Engineer: The target is the bacterial CopZ zinc binding domain-containing protein, with this sequence: MNGEADMRNETMFKTCPMCAMNWGTRVDFLHDRTLKLNGYQADFDDLDSGLFLFTHTVDGCCTTMAIRVRDFIDLYSGDKFEQRKTGTEECPGYCLHRDRLEPCGARCECAFVREIIQIILNFPKIPA

The starting nanobody, numbered sequentially along its chain rather than by an antibody scheme, is: EVQLVESGGGLVQPGGSLRLSCAASGFTINDPGSIGWVRRAPGKGEELVARINPRYGGTSYADSVKGRFTISADISKNTAYLQMNSLRVEDTAVYYCANIVYSFSRGGRDYYYWGQGTLVTVSS

This is the structural model for those sequences.
């Protein structure tokens, strides 16, 4: 059954809009040491539509790409919570600032996204 | 509160120079994304003139300004600059400073923060 997997890779996962580098799969993307997750833009009306901000740190590029949380949703299979804690004393406020990627201990609707951020930040990189 | 405040626009003769500044507050220009200049002129639409990623040093320029304009950033002052030399009448536009990312879901550039713009007029 080897033909079906090849057909699924026909569409690129992402292509850099500045330098045209292609990542055929999400794993290729996450393994690439030149891609830095350096931001998260929350969408409190639809958390899956929130944005991870990746910078392609190669000479002649250094553009930042916004990619939806939904493209990474399956990286985390643990507990999810439904209560909004944003704006409460329990919330450390990280999701209100694009450049804050710290883990969050609150039992919050956003907690699963903070877990995905940690998984991405710790994802193994292929050496240069 | 996030703000980008442009300054340095004005009236200048062809061949002259101007330096635009973009002072940021409420976020650091170091991350995330790029900071840059978008201009809008009558009849020409919107053009990304120049961008810089201050953390990683990457720059890019529109073909129309290469060799004449230079973008730079001073992270310690949280400010980006556009040095515009050899100005032409065609450079007449309102210049907006913006924090720039690329959005795959929107098929193009997305501007998360921007200023009010500064007018540059190049005329005899």
């Amino acid at each position: 059954m080897n033909g079906e997997a090849d057909m699924r890779n026909e569409t690129m996962f992402k292509t850099c809009p500045m330098c045209a580098m292609n990542w055929g799969t999400r794993v290729d993307f996450l393994h690439d040491r030149t891609l830095k997750l350096n931001g998260y833009q929350a969408d409190f009306d639809d958390l899956d539509s929130g944005l991870f901000l990746f910078t392609h740190t190669v000479d002649g590029c250094c553009t930042t790409m916004a990619i939806r949380v939904r493209d990474f949703i399956d990286l985390y299979s643990g507990d999810k919570f439904e209560q909004r804690k944003t704006g409460t004393e329990e919330c450390p406020g990280y999701c209100l600032h694009r450049d804050r990627l710290e883990p969050c201990g609150a039992r919050c609707e956003c907690a699963f996204v903070r877990e995905i951020i940690q998984i991405i930040l710790n994802f193994p990189k292929i050496p240069a | 509160e996030v703000q980008l405040v442009e300054s340095g626009g004005g009236l200048v003769q062809p061949g002259g120079s101007l330096r635009l500044s973009c002072a940021a507050s409420g976020f650091t220009i170091n991350d995330p994304g790029s900071i840059g200049w978008v201009r809008r002129a009558p009849g020409k639409g919107e053009e990304l003139v120049a961008r810089i990623n201050p953390r990683y040093g990457g720059t890019s320029y529109a073909d129309s300004v290469k060799g004449r304009f230079t973008i730079s950033a001073d992270i310690s002052k949280n400010t980006a600059y556009l040095q515009m030399n050899s100005l032409r009448v065609e450079d007449t536009a309102v210049y907006y400073c913006a924090n720039i990312v690329y959005s795959f879901s929107r098929g193009g550039r997305d501007y998360y923060y921007w200023g009010q713009g500064t007018l540059v007029t190049v005329s005899s």

Analyst: Every structure and binding effect described here is a computed prediction, not a laboratory measurement.

Engineer: The first trial is V101P, in the binder's CDR3. How do you rate it?

Analyst: Harmful to binding, most likely. V101 rests against target T64, and with proline there the binder has no reliable predicted placement. Its neighbour Y102 pairs its backbone with target T64 and A66, and proline's rigid ring may distort that pairing. The starting design remains the baseline.

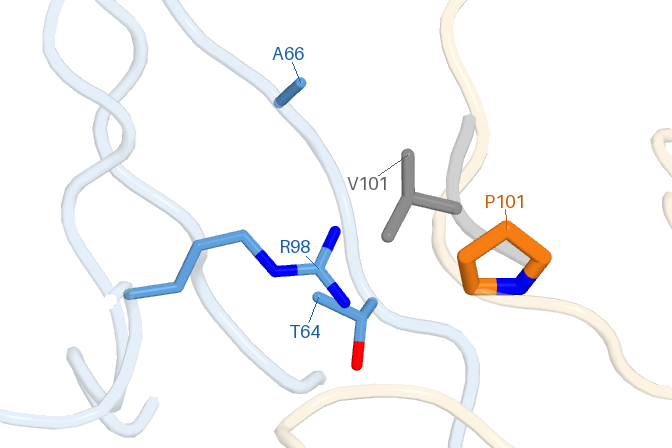
V101P near target T64, A66 and R98, with the old side chain gray, the new one orange and target residues blue. Dashes in these pictures mark polar contacts in a single prediction; a bond that most other predictions lack is treated as absent in the text.

Engineer: Would Y56V, in CDR2, leave the nanobody binding any differently from the baseline?

Analyst: Yes, more weakly, by prediction. The tyrosine lies across target K36, T55 and T57, whereas the valine variant cannot be placed with confidence. A short, branched side chain probably cannot cover the surface that the ring spans. Y56 stays.

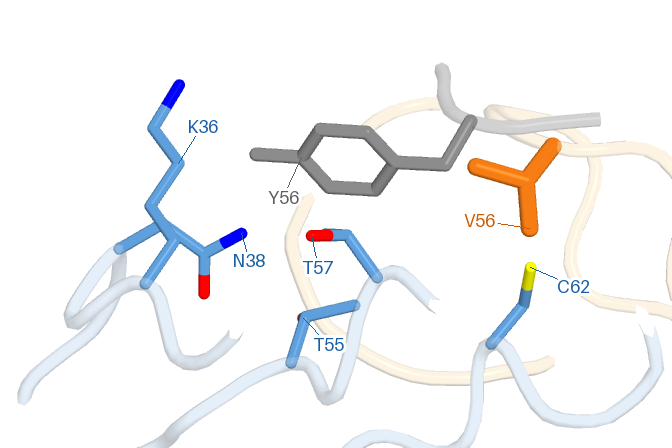
Y56V beside target K36, N38, T55, T57 and C62.

Engineer: Would S34N in CDR1, together with N53S in CDR2, hurt how the binder sticks?

Analyst: No, the pair is actually predicted to help. Binder S34 only grazes target C62, while the longer asparagine hydrogen-bonds to the backbone of target C62 and T64. Binder position 53 does the reverse, giving up its bond to the C62 backbone and keeping only a faint contact.

Elsewhere, binder P32 gains a backbone hydrogen bond to target T64, and binder V101 and Y102 meet target A66 and M18, respectively. The target backbone may be better held from position 34, though this trial cannot separate the substitutions. Both enter the baseline.

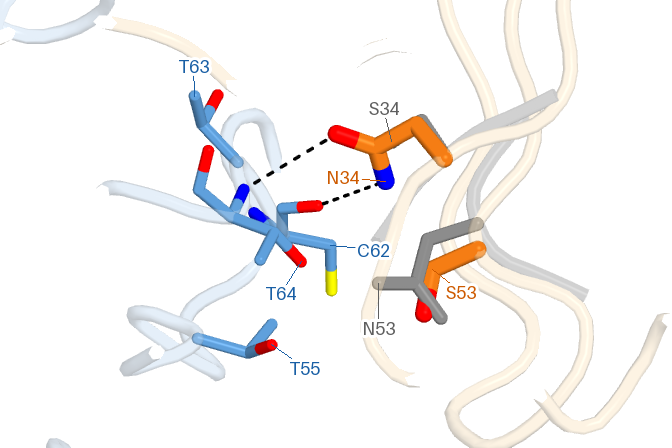
S34N and N53S with target T55, C62, T63 and T64.

Engineer: Predict the direction in which P32L in CDR1, plus the reversal S53N, shifts affinity.

Analyst: Downward; predicted affinity drops sharply. Binder P32 nestles against target N38, G39, L53 and D99, with its backbone bonded to T64. The variant yields no trustworthy complex, so there are no new contacts to interpret. Leucine may fit poorly where the compact proline sits, and N53 may compete with the binder's N34 for target C62. Neither substitution is kept.

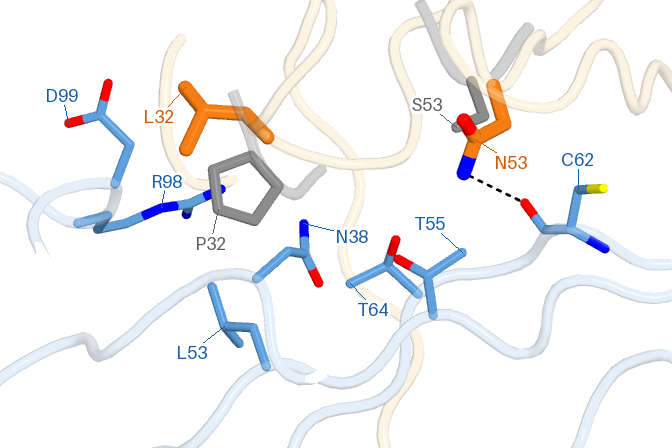
P32L and S53N among target N38, L53, T55, C62, T64, R98 and D99.

Engineer: How do you rate P32L when it is paired with D31Q, next door in CDR1?

Analyst: Harmful to predicted binding. Binder D31 forms a salt bridge with target R98, which the neutral glutamine exchanges for contact with target D99. L32 lies against target R98 and D99, losing proline's contacts with N38, G39 and L53 and the bond to T64. Binder Y113 gains packing and a hydrogen bond with target R98, apparently too little to compensate. Either substitution could be responsible, and the baseline stands.

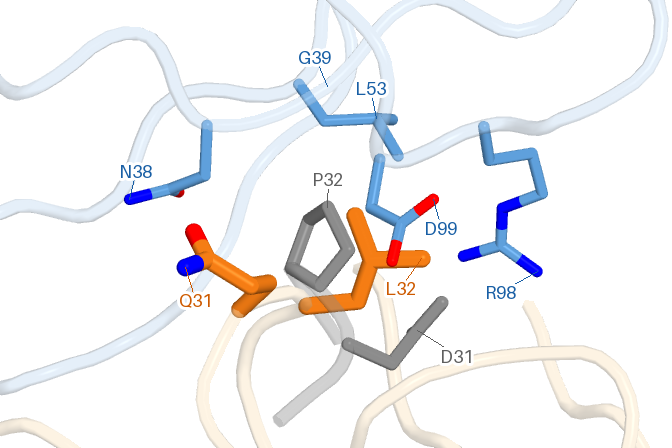
D31Q and P32L with target N38, G39, L53, R98 and D99.

Engineer: Would S103D, in CDR3, make it bind any differently?

Analyst: Yes, it is expected to bind more strongly. The serine merely brushes target P17, while the aspartate settles against target A66. Binder F104 gains a backbone-to-backbone hydrogen bond with A66, and binder S105 and R51 gain packing with target R68 and M18, respectively. In exchange, binder V101 loses target A66, and Y102 loses target M18 and T63.

The aspartate shows no salt bridge, so the benefit may come from how the loop lines up along the target strand. D103 joins the baseline.

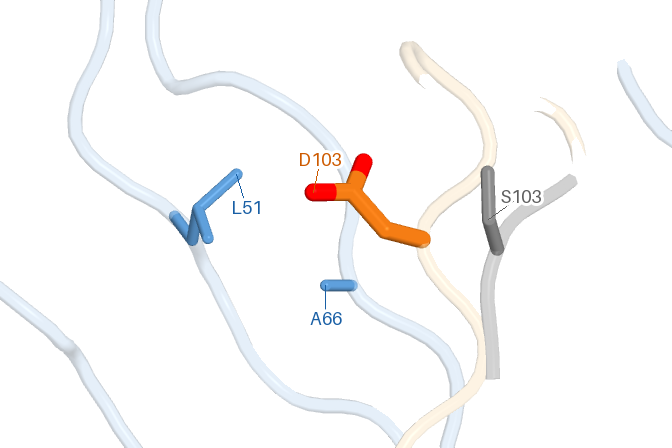
S103D near target L51 and A66.

Engineer: Would D31E hurt the binder's hold on the target?

Analyst: Yes, it's predicted to hurt. Glutamate keeps the negative charge, yet the salt bridge with target R98 dwindles to a glancing contact. Binder N99 also loses its hydrogen bond to R98, and the backbone bond to target T64 moves from binder P32 to G33. The extra methylene seems to spoil the geometry, so charge alone is not enough. D31 stays.

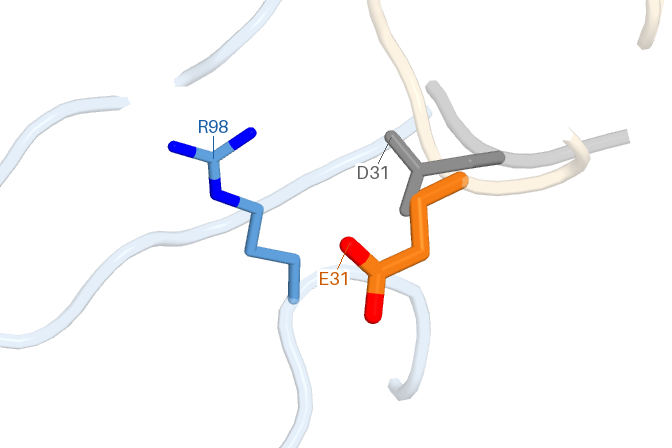
D31E beside target R98.

Engineer: Which way does affinity move with N34S, which restores the original CDR1 serine?

Analyst: Downward; the computed affinity falls. Asparagine hydrogen-bonds to the backbone of target C62, while serine only skims C62 and T64, probably because it is too short to make that bond. This trial isolates one half of the earlier pair and supports a contribution from N34 itself, which the baseline retains.

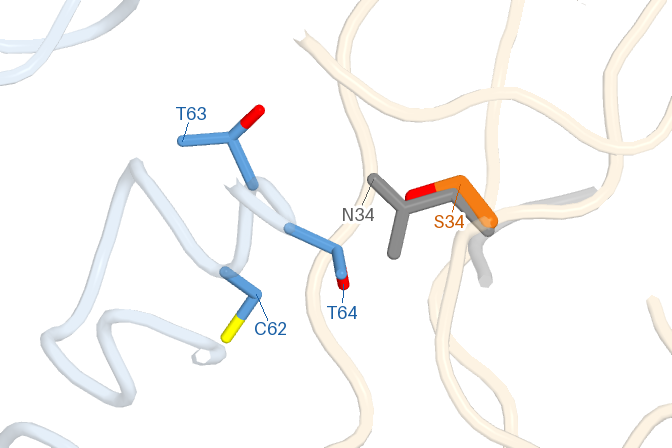
N34S with target C62, T63 and T64.

Engineer: Rate N34F, at the same binder position.

Analyst: Very harmful, according to the prediction. Where asparagine bonds to the backbone of target C62, phenylalanine leaves the binder without a dependable binding arrangement. Its ring cannot supply that hydrogen bond and is probably too bulky for the space. Together with the serine result, this suggests the site needs a polar group of a particular reach. N34 stays.

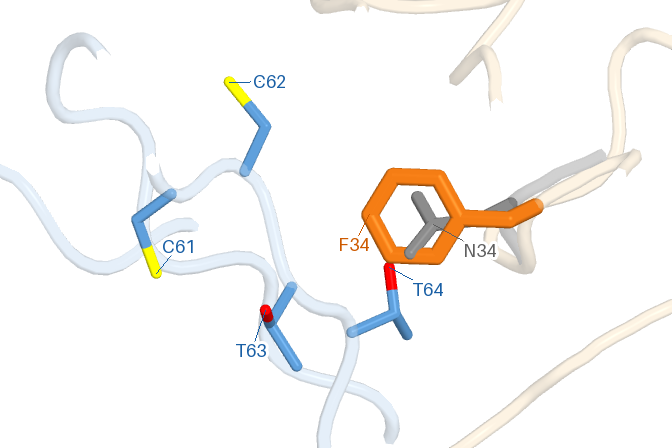
N34F next to target C61, C62, T63 and T64.

Engineer: Would P32L combined with F104R, in CDR3, change binding relative to the baseline?

Analyst: Yes, modelled binding is far weaker. Binder F104 sits against target K14, T15, M65 and I67, while P32 covers the patch around target L53. With both replaced, no convincing complex emerges. Arginine would bring a charge up against the nonpolar M65 and I67, which is plausibly costly, but its effect cannot be separated from that of P32L. Both are dropped.

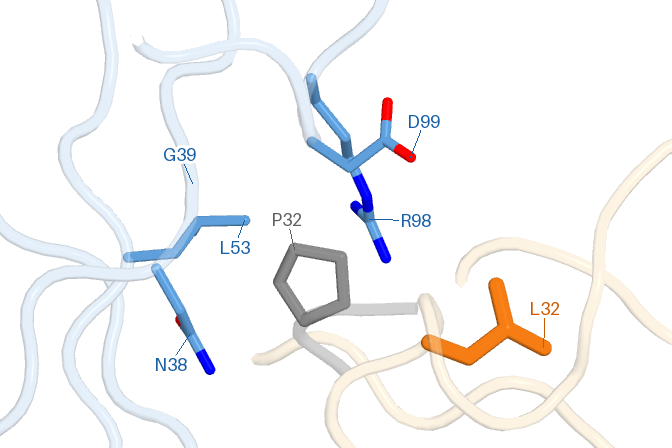
P32L, with the variant laid onto the earlier design's pose, near target N38, G39, L53, R98 and D99.

Engineer: Would P32H on its own hurt how the binder sticks?

Analyst: Yes, it's predicted to hurt badly. Proline fits against target N38, G39, L53 and D99, and with histidine the binder's position becomes uncertain. This single substitution shows how sensitive the site is. The larger, more polar ring may not fit, and proline may also shape CDR1 for its backbone bond to target T64. The baseline keeps P32.

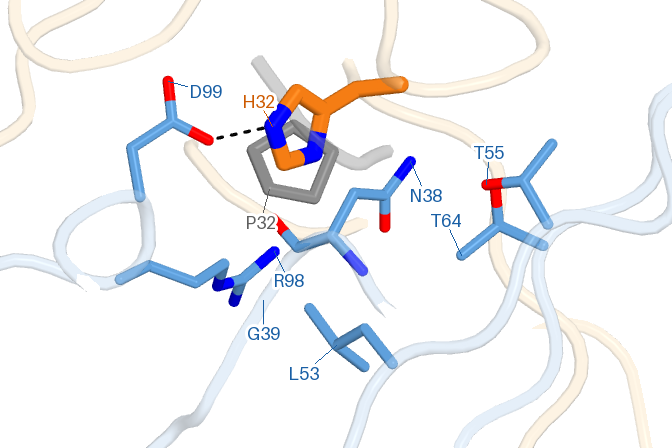
P32H among target N38, G39, L53, T55, T64, R98 and D99.

Engineer: Predict how D31S, in CDR1, shifts affinity.

Analyst: Downward; affinity is expected to drop. Serine touches target D99 instead of forming a salt bridge with R98, and binder P32 loses its backbone bond to target T64. Every replacement tried for D31 loses that bridge, which suggests that aspartate's charge and length both matter. D31 is retained.

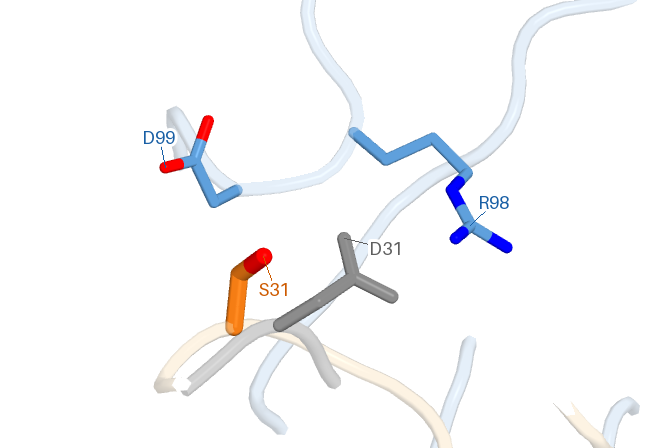
D31S near target R98 and D99.

Engineer: How do you rate Y56H in CDR2 together with Y112N in CDR3?

Analyst: Strongly harmful to predicted binding. Histidine keeps the tyrosine's contacts with target T55, T57 and C62 but loses K36. Binder Y112 has only marginal contact with target Q41 and R98, and the asparagine gains a hydrogen bond to R98.

Farther off, binder F104 loses its backbone bond with target A66, and binder R106 comes close to target R68, where the positive charges would repel. Those shifts may contribute, but the contacts at the substituted sites hardly explain so large a drop. Neither substitution is carried forward.

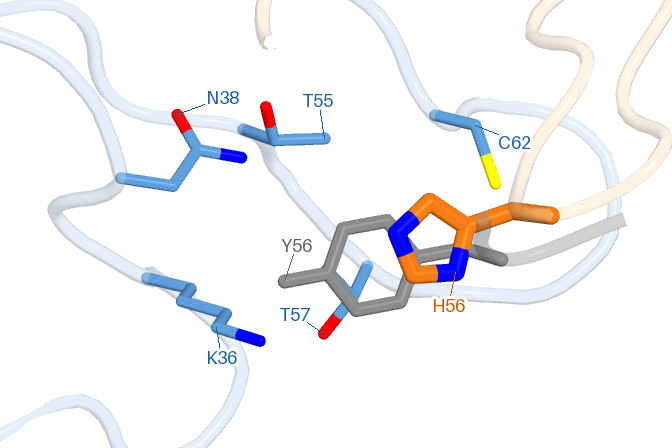
Y56H beside target K36, N38, T55, T57 and C62.

Engineer: Would Y56E with F104L leave the nanobody binding any differently?

Analyst: Yes, more weakly, the prediction says. E56 still meets target T55 and T57 and hydrogen-bonds to N38, but gives up K36 and C62. L104 keeps target K14, M65 and I67 and the backbone bond with A66, trading T15 for P17.

Binder R51 and R55 pick up contacts, but binder D31 approaches the like-charged target D99, and P32 loses its bond to target T64. The aromatic rings may fill their sites better, though the loss cannot be assigned to either alone. The baseline is unchanged.

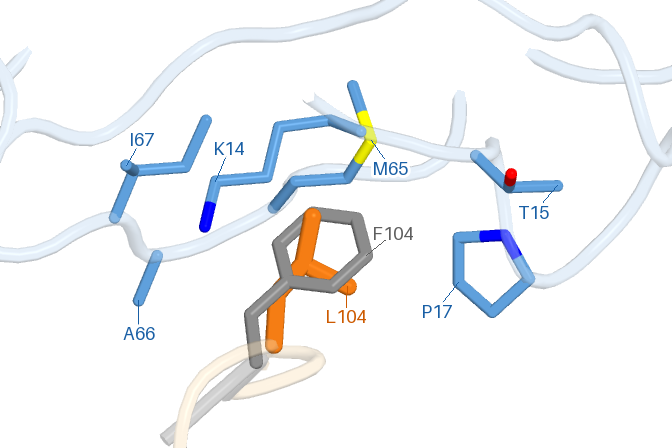
F104L with target K14, T15, P17, M65, A66 and I67.

Engineer: Would R51G, in CDR2, hurt how the binder sticks?

Analyst: No, it is actually expected to help. The arginine lies against target M18 and hydrogen-bonds to the backbone of C61 and C62, whereas glycine makes no lasting contact. The only gain is that binder V101 meets target A66 again, so the contacts do not really explain the result. Removing a long, charged side chain might relieve crowding or the cost of shedding its water. G51 enters the baseline.

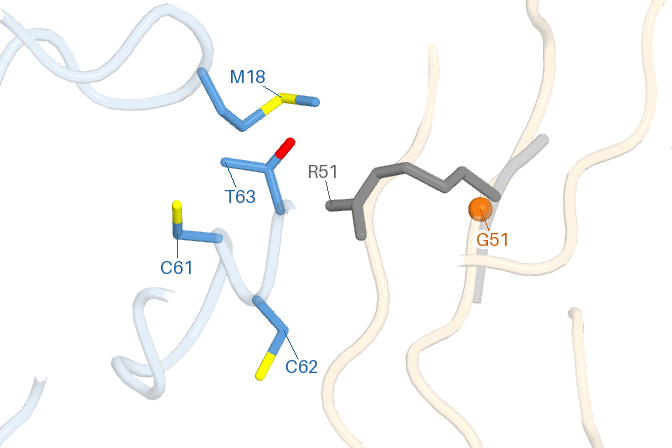
R51G near target M18, C61, C62 and T63.

Engineer: Which design ranks best overall?

Analyst: The one carrying S34N, R51G, N53S and S103D. Its predicted binding is far better than the start's, and its interface is modelled with confidence. Its sequence is: EVQLVESGGGLVQPGGSLRLSCAASGFTINDPGNIGWVRRAPGKGEELVAGISPRYGGTSYADSVKGRFTISADISKNTAYLQMNSLRVEDTAVYYCANIVYDFSRGGRDYYYWGQGTLVTVSS

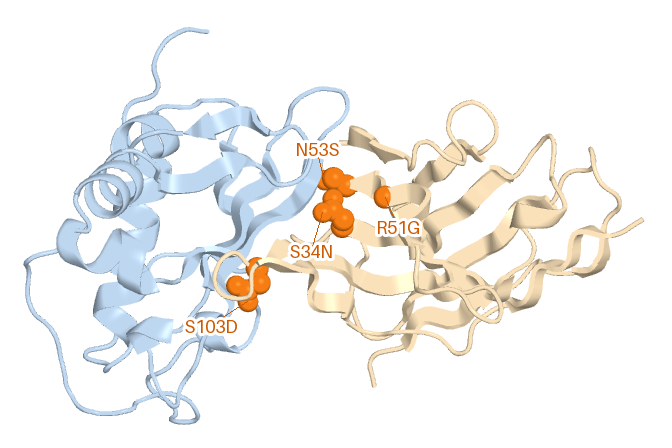
The whole final complex, with the target pale blue, the binder pale orange and the side chains that differ from the start as orange spheres.

Engineer: So what does this target want from a binder?

Analyst: The predictions favor a binder that hydrogen-bonds to the backbone of the target strand from C62 to A66. Binder N34 does so with its side-chain amide, and Y102 and F104 with their own backbones. Around them, the favored CDR3 has valine at 101 against target T64 and A66, aspartate at 103, and a hydrophobic side chain at 104 against target M65 and I67. Binder S105 bonds to target R68, though no trial varies it.

In CDR1, they favor aspartate at 31 for the salt bridge to target R98, and compact proline at 32 against target N38, G39 and L53. In CDR2, they favor tyrosine at 56 across target K36, T55 and T57, with small residues at 51 and 53. The evidence for binder S53 and F104 comes only from paired substitutions, so it is less certain.

They argue against proline at binder position 101, larger residues at 32, serine or a bulky ring at 34, a smaller side chain at 56, and changing the length or charge at 31. They also caution against keeping a residue just for its contacts, since glycine is favored at 51 over a well-connected arginine.